The binder covers a surface of helices and loops where a hydrophobic patch is bordered by glutamates. This target is a regulatory GntR family protein from Pseudonocardiaceae, possibly a single domain of it, and the binder is a nanobody.

Target sequence: MYRQVADDIAAMVKSGELEQGSRLPAEYELMEIYAVSRPTIRSAMAELSKAGVVAVVRGRGTYVKRRS

Starting nanobody: DVQLVESGGGLVQPGGSLRLSCAASGFGFGFGIMGWFRQAPGKEREFIGAIIWNVGKIYYADSEQGRFTISRDNSKNTLYLQMNSLRPEDTAVYYCAKQDEINLAEIYSAGYAYWGQGTLVTVSS

Computed backbone of the complex, before any changes:
């Protein structure tokens, strides 16, 4: 479940459908969008962050990392 | 910049069907929210429905009676509105719109940031 969410977001970043530097929807919005639990979203974000696709900025949200 | 161009409007008889298109450019779609609205002469702009682009989740107005269907084509960056069983009261200018940033709490509101020029649909008996 969380891997499907992470793969979907990573694909959008790779294709350019999610612009570099843009903010992802809030955690509660992602839960509604994907119809999944909060732990599932958190696991997906952790996977994306570990892979260097996104960055979590406390107090600001989660952002798509810029490529070089 | 974001550009939205509606097409497919025209004159149709009651009971007929039309498919409206909205060609979108100038942004990556991602989690973008796009919607269809209409405005009949002398009336307020009315929400029809909206879609969260890449996820494909669709929201319809509570007043929707199942005659209109929203879809999209990712490969063409095009949003569609299929209108069936058209009635004279469906006569209006139809608009597509896009939110600047995703805001699910305001998905039903007419406060979208970007709007097309509109396409006229006339249903005459």
């Amino acid at each position: 479940m969380y891997r499907q969410v992470a793969d979907d977001i990573a694909a959008m970043v790779k294709s350019g459908e999610l612009e570099q530097g843009s903010r992802l929807p809030a955690e509660y919005e992602l839960m509604e969008i994907y119809a999944v639990s909060r732990p599932t979203i958190r696991s997906a974000m952790a996977e994306l962050s570990k892979a260097g696709v996104v960055a979590v900025v406390r107090g600001r949200g989660t952002y798509v990392k810029r490529r070089s | 910049d974001v550009q939205l161009v509606e097409s497919g409007g025209g004159l149709v008889q009651p009971g007929g069907s039309l498919r409206l298109s909205c060609a979108a450019s100038g942004f990556g779609f991602g989690f973008g929210i796009m919607g269809w609205f209409r405005q009949a002469p002398g009336k307020e702009r009315e929400f029809i429905g909206a879609i969260i682009w890449n996820v494909g989740k669709i929201y319809y107005a509570d007043s929707e009676q199942g005659r209109f269907t929203i879809s999209r084509d990712n490969s063409k960056n095009t949003l569609y509105l299929q209108m069936n069983s058209l009635r004279p009261e469906d006569t209006a200018v139809y608009y597509c719109a896009k939110q600047d940033e995703i805001n699910l709490a305001e998905i039903y509101s007419a406060g979208y940031a970007y709007w097309g020029q509109g396409t006229l649909v006339t249903v005459s008996s």

All structures and effects on binding are computed with a model rather than measured. Numbering is sequential along each chain and follows no antibody scheme. Each design alters the binding loops (CDRs) of the incumbent, the best nanobody so far.

## Design 1

L104 in CDR3 lies against target E29 and E32, with a backbone hydrogen bond to E29. Would L104N be a step backward?

Result: Yes, predicted binding worsens. No reliable pose emerges, but polar asparagine may be a poor replacement for leucine's packing surface.

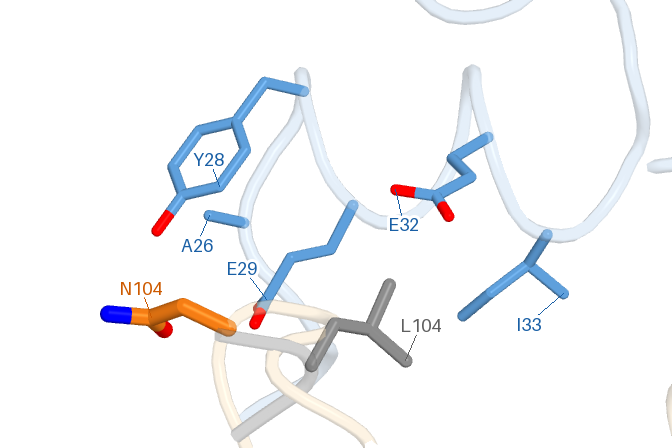
L104N laid onto the incumbent's pose, with the old side chain gray, the new one orange and target residues, including E29 and E32, blue. Throughout, dashed lines are the polar contacts of just the one model drawn; a bond that most other predictions lack is treated as absent in the text.

## Design 2

In CDR2, I52 touches target I33, V55 touches I33 and Y34, N54 touches M12 and hydrogen-bonds to E17, and Y59 hydrogen-bonds to E32. Do I52T, N54D, V55I and Y59W strengthen or weaken the complex?

Result: They are predicted to weaken it. The new contacts are uncertain. Aspartate may repel target E17, though no substitution is tested alone.

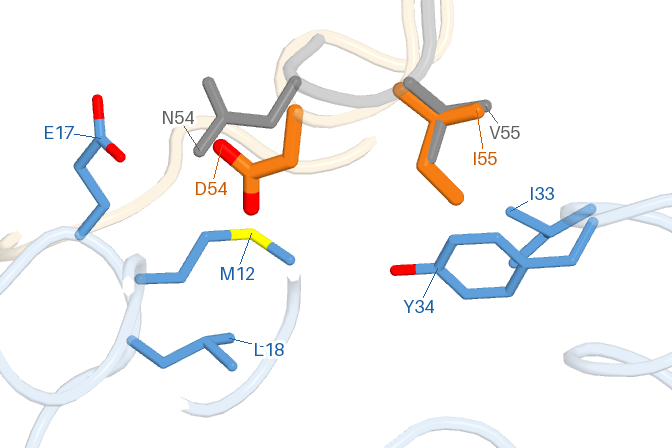
V55I and N54D laid onto the incumbent's pose, near target M12, E17, I33 and Y34.

## Design 3

F29 in CDR1 only grazes target E17. Does F29E make the nanobody bind better?

Result: No, it is expected to bind worse. The model cannot place it with confidence. So slight a contact explains little, but added negative charge may be unwelcome near target E17 and E19.

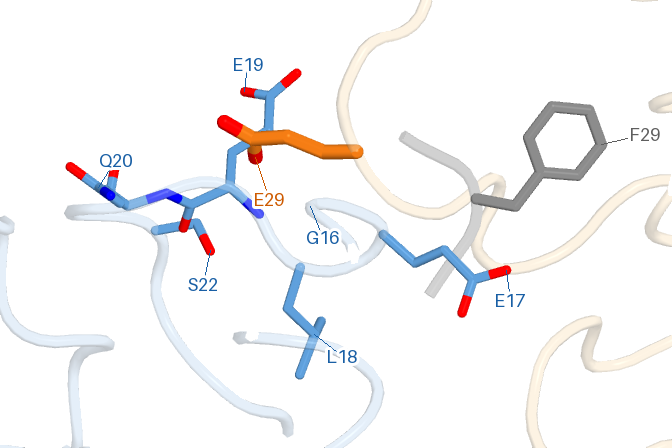
F29E laid onto the incumbent's pose, near target E17 and E19.

## Design 4

K57 in CDR2 hydrogen-bonds to the backbone of target E32, while I102 in CDR3 rests on target P25 and I33. Do K57H and I102W give better affinity than the incumbent has?

Result: No, poorer predicted affinity. The pose is unresolved. Losing lysine's charge, adding tryptophan's bulk, or both could be responsible.

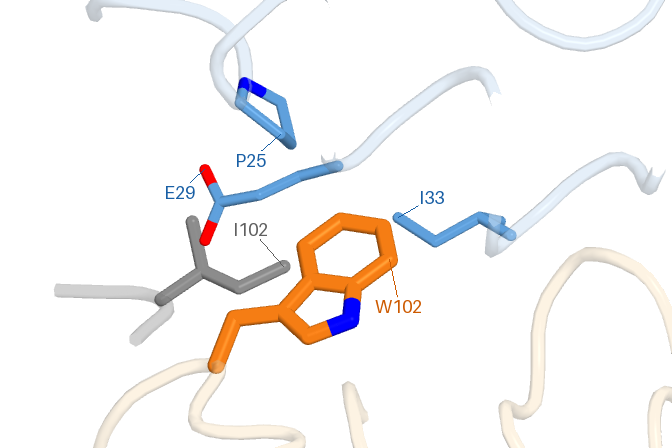
I102W with target P25, E29 and I33.

## Design 5

G28 in CDR1 brushes target E17 and E19. Binder N54 meets target M12 and E17, V55 meets I33 and Y34, and L104 meets E29 and E32. Can a design with G28L, N54F, V55L and L104P out-bind the incumbent?

Result: No, it falls short in the prediction, with no dependable pose. Among the possible causes, phenylalanine cannot keep asparagine's hydrogen bond, and proline lacks a backbone NH.

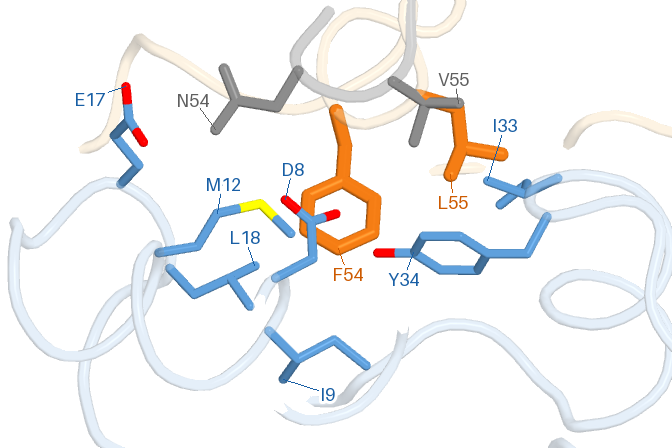
N54F and V55L laid onto the incumbent's pose, near target M12, E17, I33 and Y34.

## Design 6

G30 in CDR1 forms a backbone-to-backbone hydrogen bond with target E17. Is G30L affinity-enhancing, affinity-reducing or neutral?

Result: Affinity-reducing, as modelled. Its placement is uncertain, but a side chain here may obstruct the close backbone approach that glycine allows.

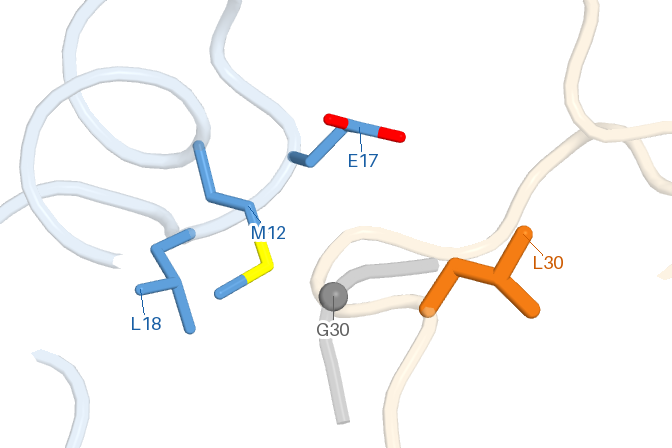
G30L with target M12, E17 and L18.

## Design 7

F31 in CDR1 nestles among target I9, M12, L18, P25, L30, I33 and Y34. Would F31I be a step backward?

Result: Yes, computed binding worsens, and no clear pose is found. Isoleucine is also hydrophobic, but its smaller, branched side chain probably fills this pocket less well than a flat ring.

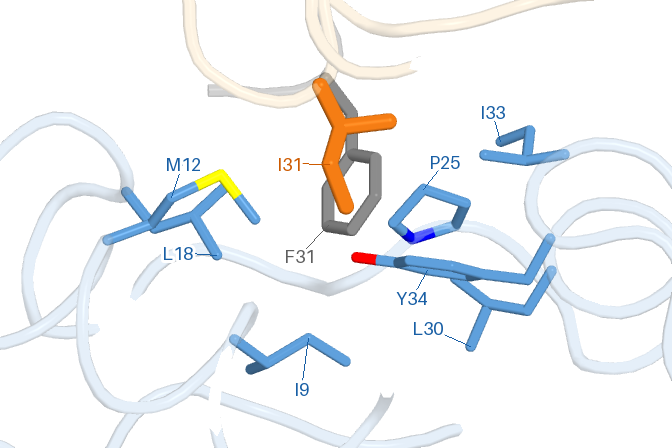
F31I with target I9, M12, L18, P25, L30, I33 and Y34.

## Design 8

G32 in CDR1 makes no lasting target contact, while binder N54 touches target M12 and hydrogen-bonds to E17. Do G32A and N54K strengthen or weaken the complex?

Result: They are predicted to strengthen it, and both pass into the new incumbent. K54 still touches M12 and forms a salt bridge with E17. Binder G28 gains a backbone hydrogen bond to target E19, while V55 loses touch with target Y34. Charge pairing is a plausible reason, although A32 may also help by stiffening its loop.

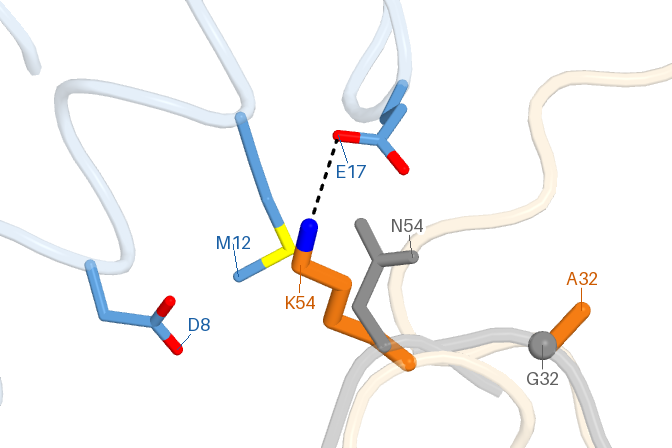
N54K and G32A with target D8, M12 and E17.

## Design 9

In the incumbent, G28 has its backbone hydrogen bond to target E19, and I102 rests on target P25. Y108 and A110 in CDR3 make no consistent target contact. Do G28A, I102F, Y108R and A110L make the nanobody bind better?

Result: Yes, predicted binding goes up, and all four are carried forward. A28 trades the hydrogen bond for packing against target E17 and E19, and F102 spans target P25, E29 and I33. Binder V55 regains target Y34, while binder E101 loses a salt bridge with target R23. The ring's broader coverage may explain the gain, but the credit cannot be separated among the four.

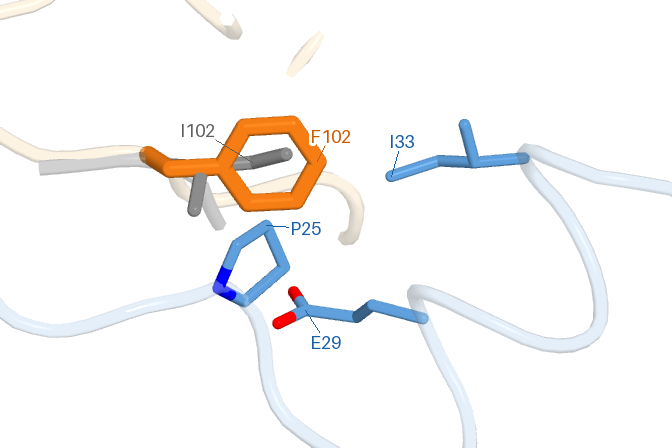
I102F with target P25, E29 and I33.

## Design 10

Q99 in CDR3 has no persistent contact with the target. Does Q99R give better affinity than the incumbent has?

Result: Yes, better predicted affinity, and this design becomes the incumbent. R99 makes no persistent contact either, but binder K57 and L104 now reach target I33. The effect is presumably indirect, through loop shape or longer-range attraction to the acidic surface.

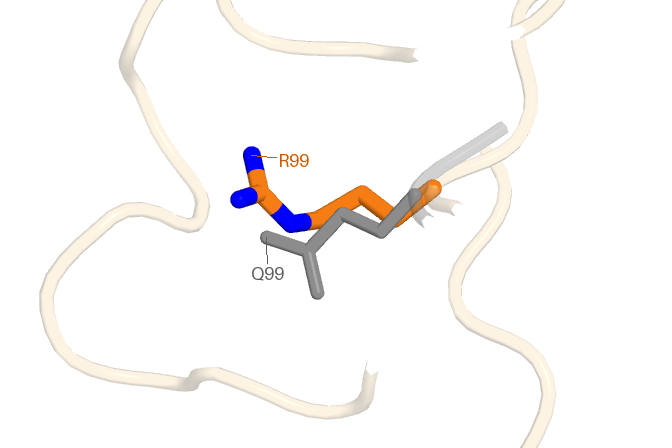
Q99R, with no target residue close enough to be drawn.

## Design 11

Binder K54 touches target M12 and forms a salt bridge with E17, while F102 covers target P25, E29 and I33. Can a design with K54R and F102R out-bind the incumbent?

Result: No, it is predicted to fall far short. R54 keeps M12 and forms salt bridges with target D8 and E17. R102 keeps P25 and hydrogen-bonds to the backbone of target R23, but leaves E29 and I33. Binder K57 also loses target I33. The lost packing seems to outweigh the new polar contacts, though neither substitution is isolated.

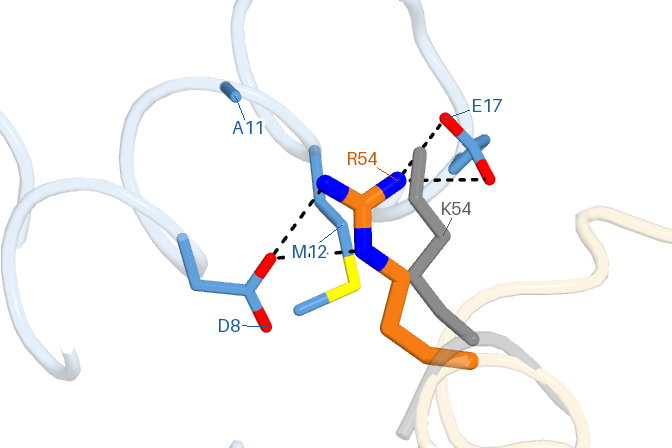
K54R with target D8, A11, M12 and E17.

## Design 12

Binder G30 and K54 both engage target E17, and K54 also touches M12. Binder F102 and L104 together cover target P25, E29, E32 and I33. Is the combination of G30Y, K54Y, F102N and L104M affinity-enhancing, affinity-reducing or neutral?

Result: Strongly affinity-reducing in the model, with no trustworthy pose. Crowding at position 30, a lost salt bridge and a lost ring at 102 could all contribute.

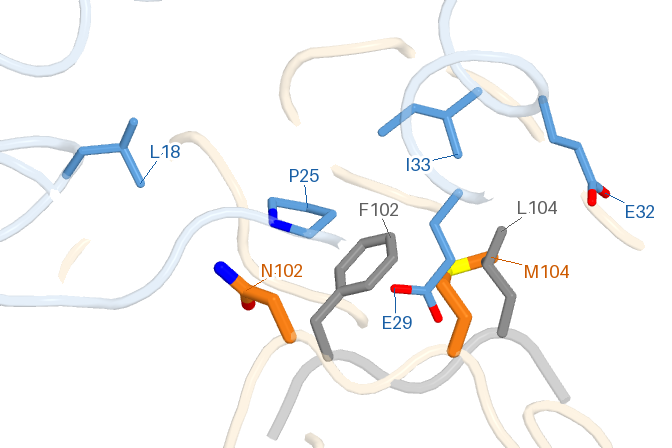
L104M and F102N laid onto the incumbent's pose, near target P25, E29, E32 and I33.

## Design 13

Binder F29 skims target E17, F31 fills the hydrophobic pocket, Y59 touches and hydrogen-bonds to target E32, and F102 covers target P25, E29 and I33. Would F29S, F31G, Y59W and F102N be a step backward?

Result: Yes, predicted binding worsens greatly. New contacts cannot be assigned, but removing the rings at 31 and 102 likely strips away much of the hydrophobic interface.

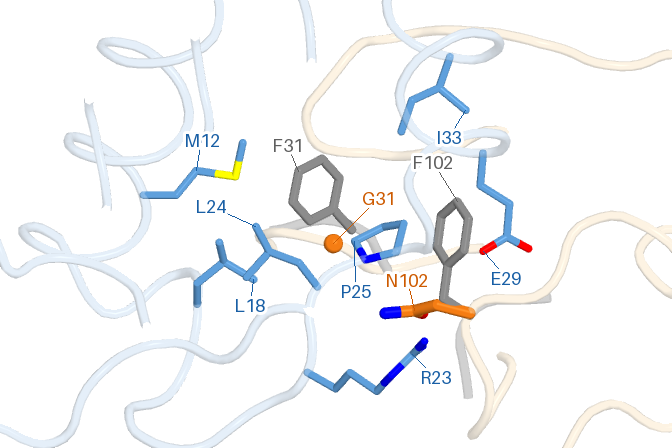
F31G and F102N laid onto the incumbent's pose, near target M12, L18, P25 and I33.

## Design 14

Binder F31 occupies the pocket, and L104 lies along target E29, E32 and I33. Do F31E and L104I strengthen or weaken the complex?

Result: They weaken the modelled complex severely, leaving its pose in doubt. Burying a carboxylate among nonpolar residues is probably costly, and L104I may add to the loss.

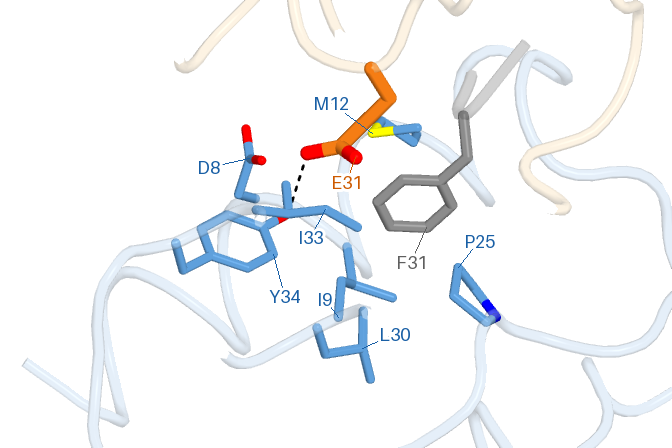
F31E with target I9, M12, L30, I33 and Y34.

## Design 15

Binder G30 bonds to the backbone of target E17, F31 sits in the pocket, I52 touches target I33, and V55 touches I33 and Y34. Do G30K, F31I, I52W and V55M give better affinity than the incumbent has?

Result: No, far poorer predicted affinity, without a settled pose. F31I and a different replacement of G30 each lose on their own, so both positions are suspects. Extra bulk in CDR2 may also crowd the interface.

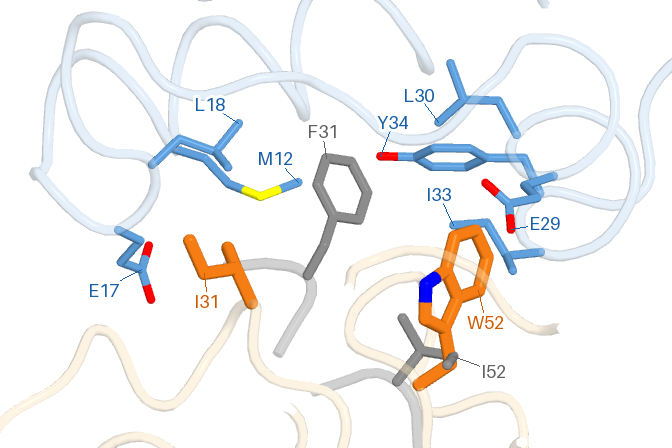
F31I and I52W laid onto the incumbent's pose, near target M12, L18, I33 and Y34.

## Design 16

Binder F31 reaches into the pocket, and F102 shares its contact with target P25 and I33 while also touching E29. Can the smaller side chains of F31V and F102A out-bind the incumbent?

Result: No, predicted binding falls far short. The geometry is uncertain, but valine and alanine are probably too small to cover the patch, despite being nonpolar.

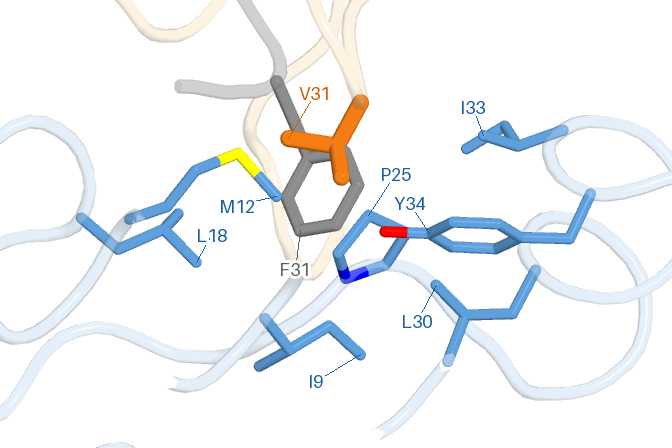
F31V with target I9, M12, L18, P25, L30, I33 and Y34.

## Design 17

Binder A28 touches target E17 and E19, F31 fills the pocket, Y59 hydrogen-bonds to target E32, and F102 covers target P25, E29 and I33. Is the combination of A28L, F31Y, Y59F and F102W affinity-enhancing, affinity-reducing or neutral?

Result: Sharply affinity-reducing, as computed, and no firm pose emerges. A hydroxyl buried at 31, a hydrogen bond lost at 59, or added bulk at 28 and 102 could each play a part.

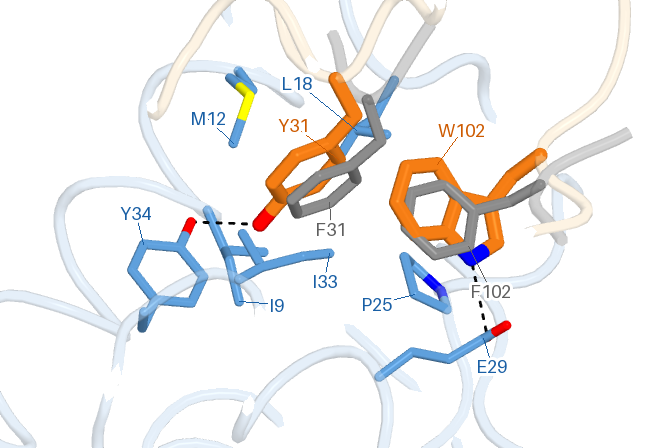
F31Y and F102W with target M12, P25, E29, I33 and Y34.

## What the predictions favor

Design 10 is the best overall, carrying G28A, G32A, N54K, Q99R, I102F, Y108R and A110L. It is predicted to bind far better than the starting nanobody, with moderate confidence in its modelled interface.

Final sequence: DVQLVESGGGLVQPGGSLRLSCAASGFAFGFAIMGWFRQAPGKEREFIGAIIWKVGKIYYADSEQGRFTISRDNSKNTLYLQMNSLRPEDTAVYYCAKRDEFNLAEIRSLGYAYWGQGTLVTVSS

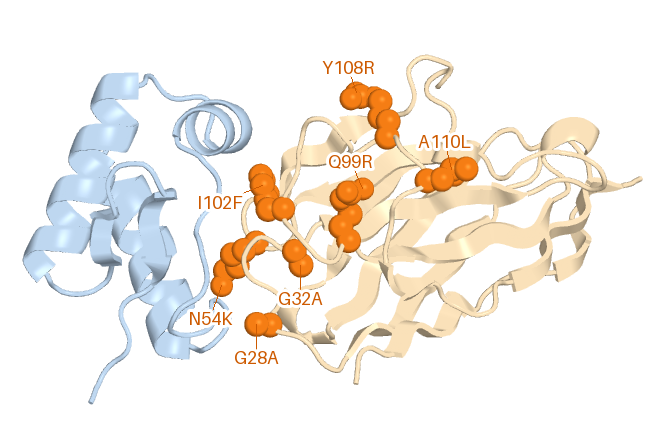
The final complex, with the target pale blue, the binder pale orange and side chains that differ from the start as orange spheres.

The predictions favor phenylalanine at binder position 31 to fill the target's hydrophobic pocket, and a second phenylalanine at 102 across target P25, E29 and I33. Binder I52, V55 and L104 extend the nonpolar cover around target I33.

At the acidic rim, they favor glycine at binder position 30 for backbone pairing with target E17, and lysine at 54 for a salt bridge to the same residue. The best design also has a small alanine at 28, keeps K57 and Y59 against target E32, and benefits, apparently indirectly, from arginine at 99. Single substitutions support the choices at 29, 30, 31, 99 and 104, while the rest are inferred from combinations.

The predictions argue against shrinking or charging either central ring, adding bulk at 30, putting asparagine at 104, or bringing acidic side chains near the target's glutamates. Positive charge appears useful where it leaves the hydrophobic packing intact.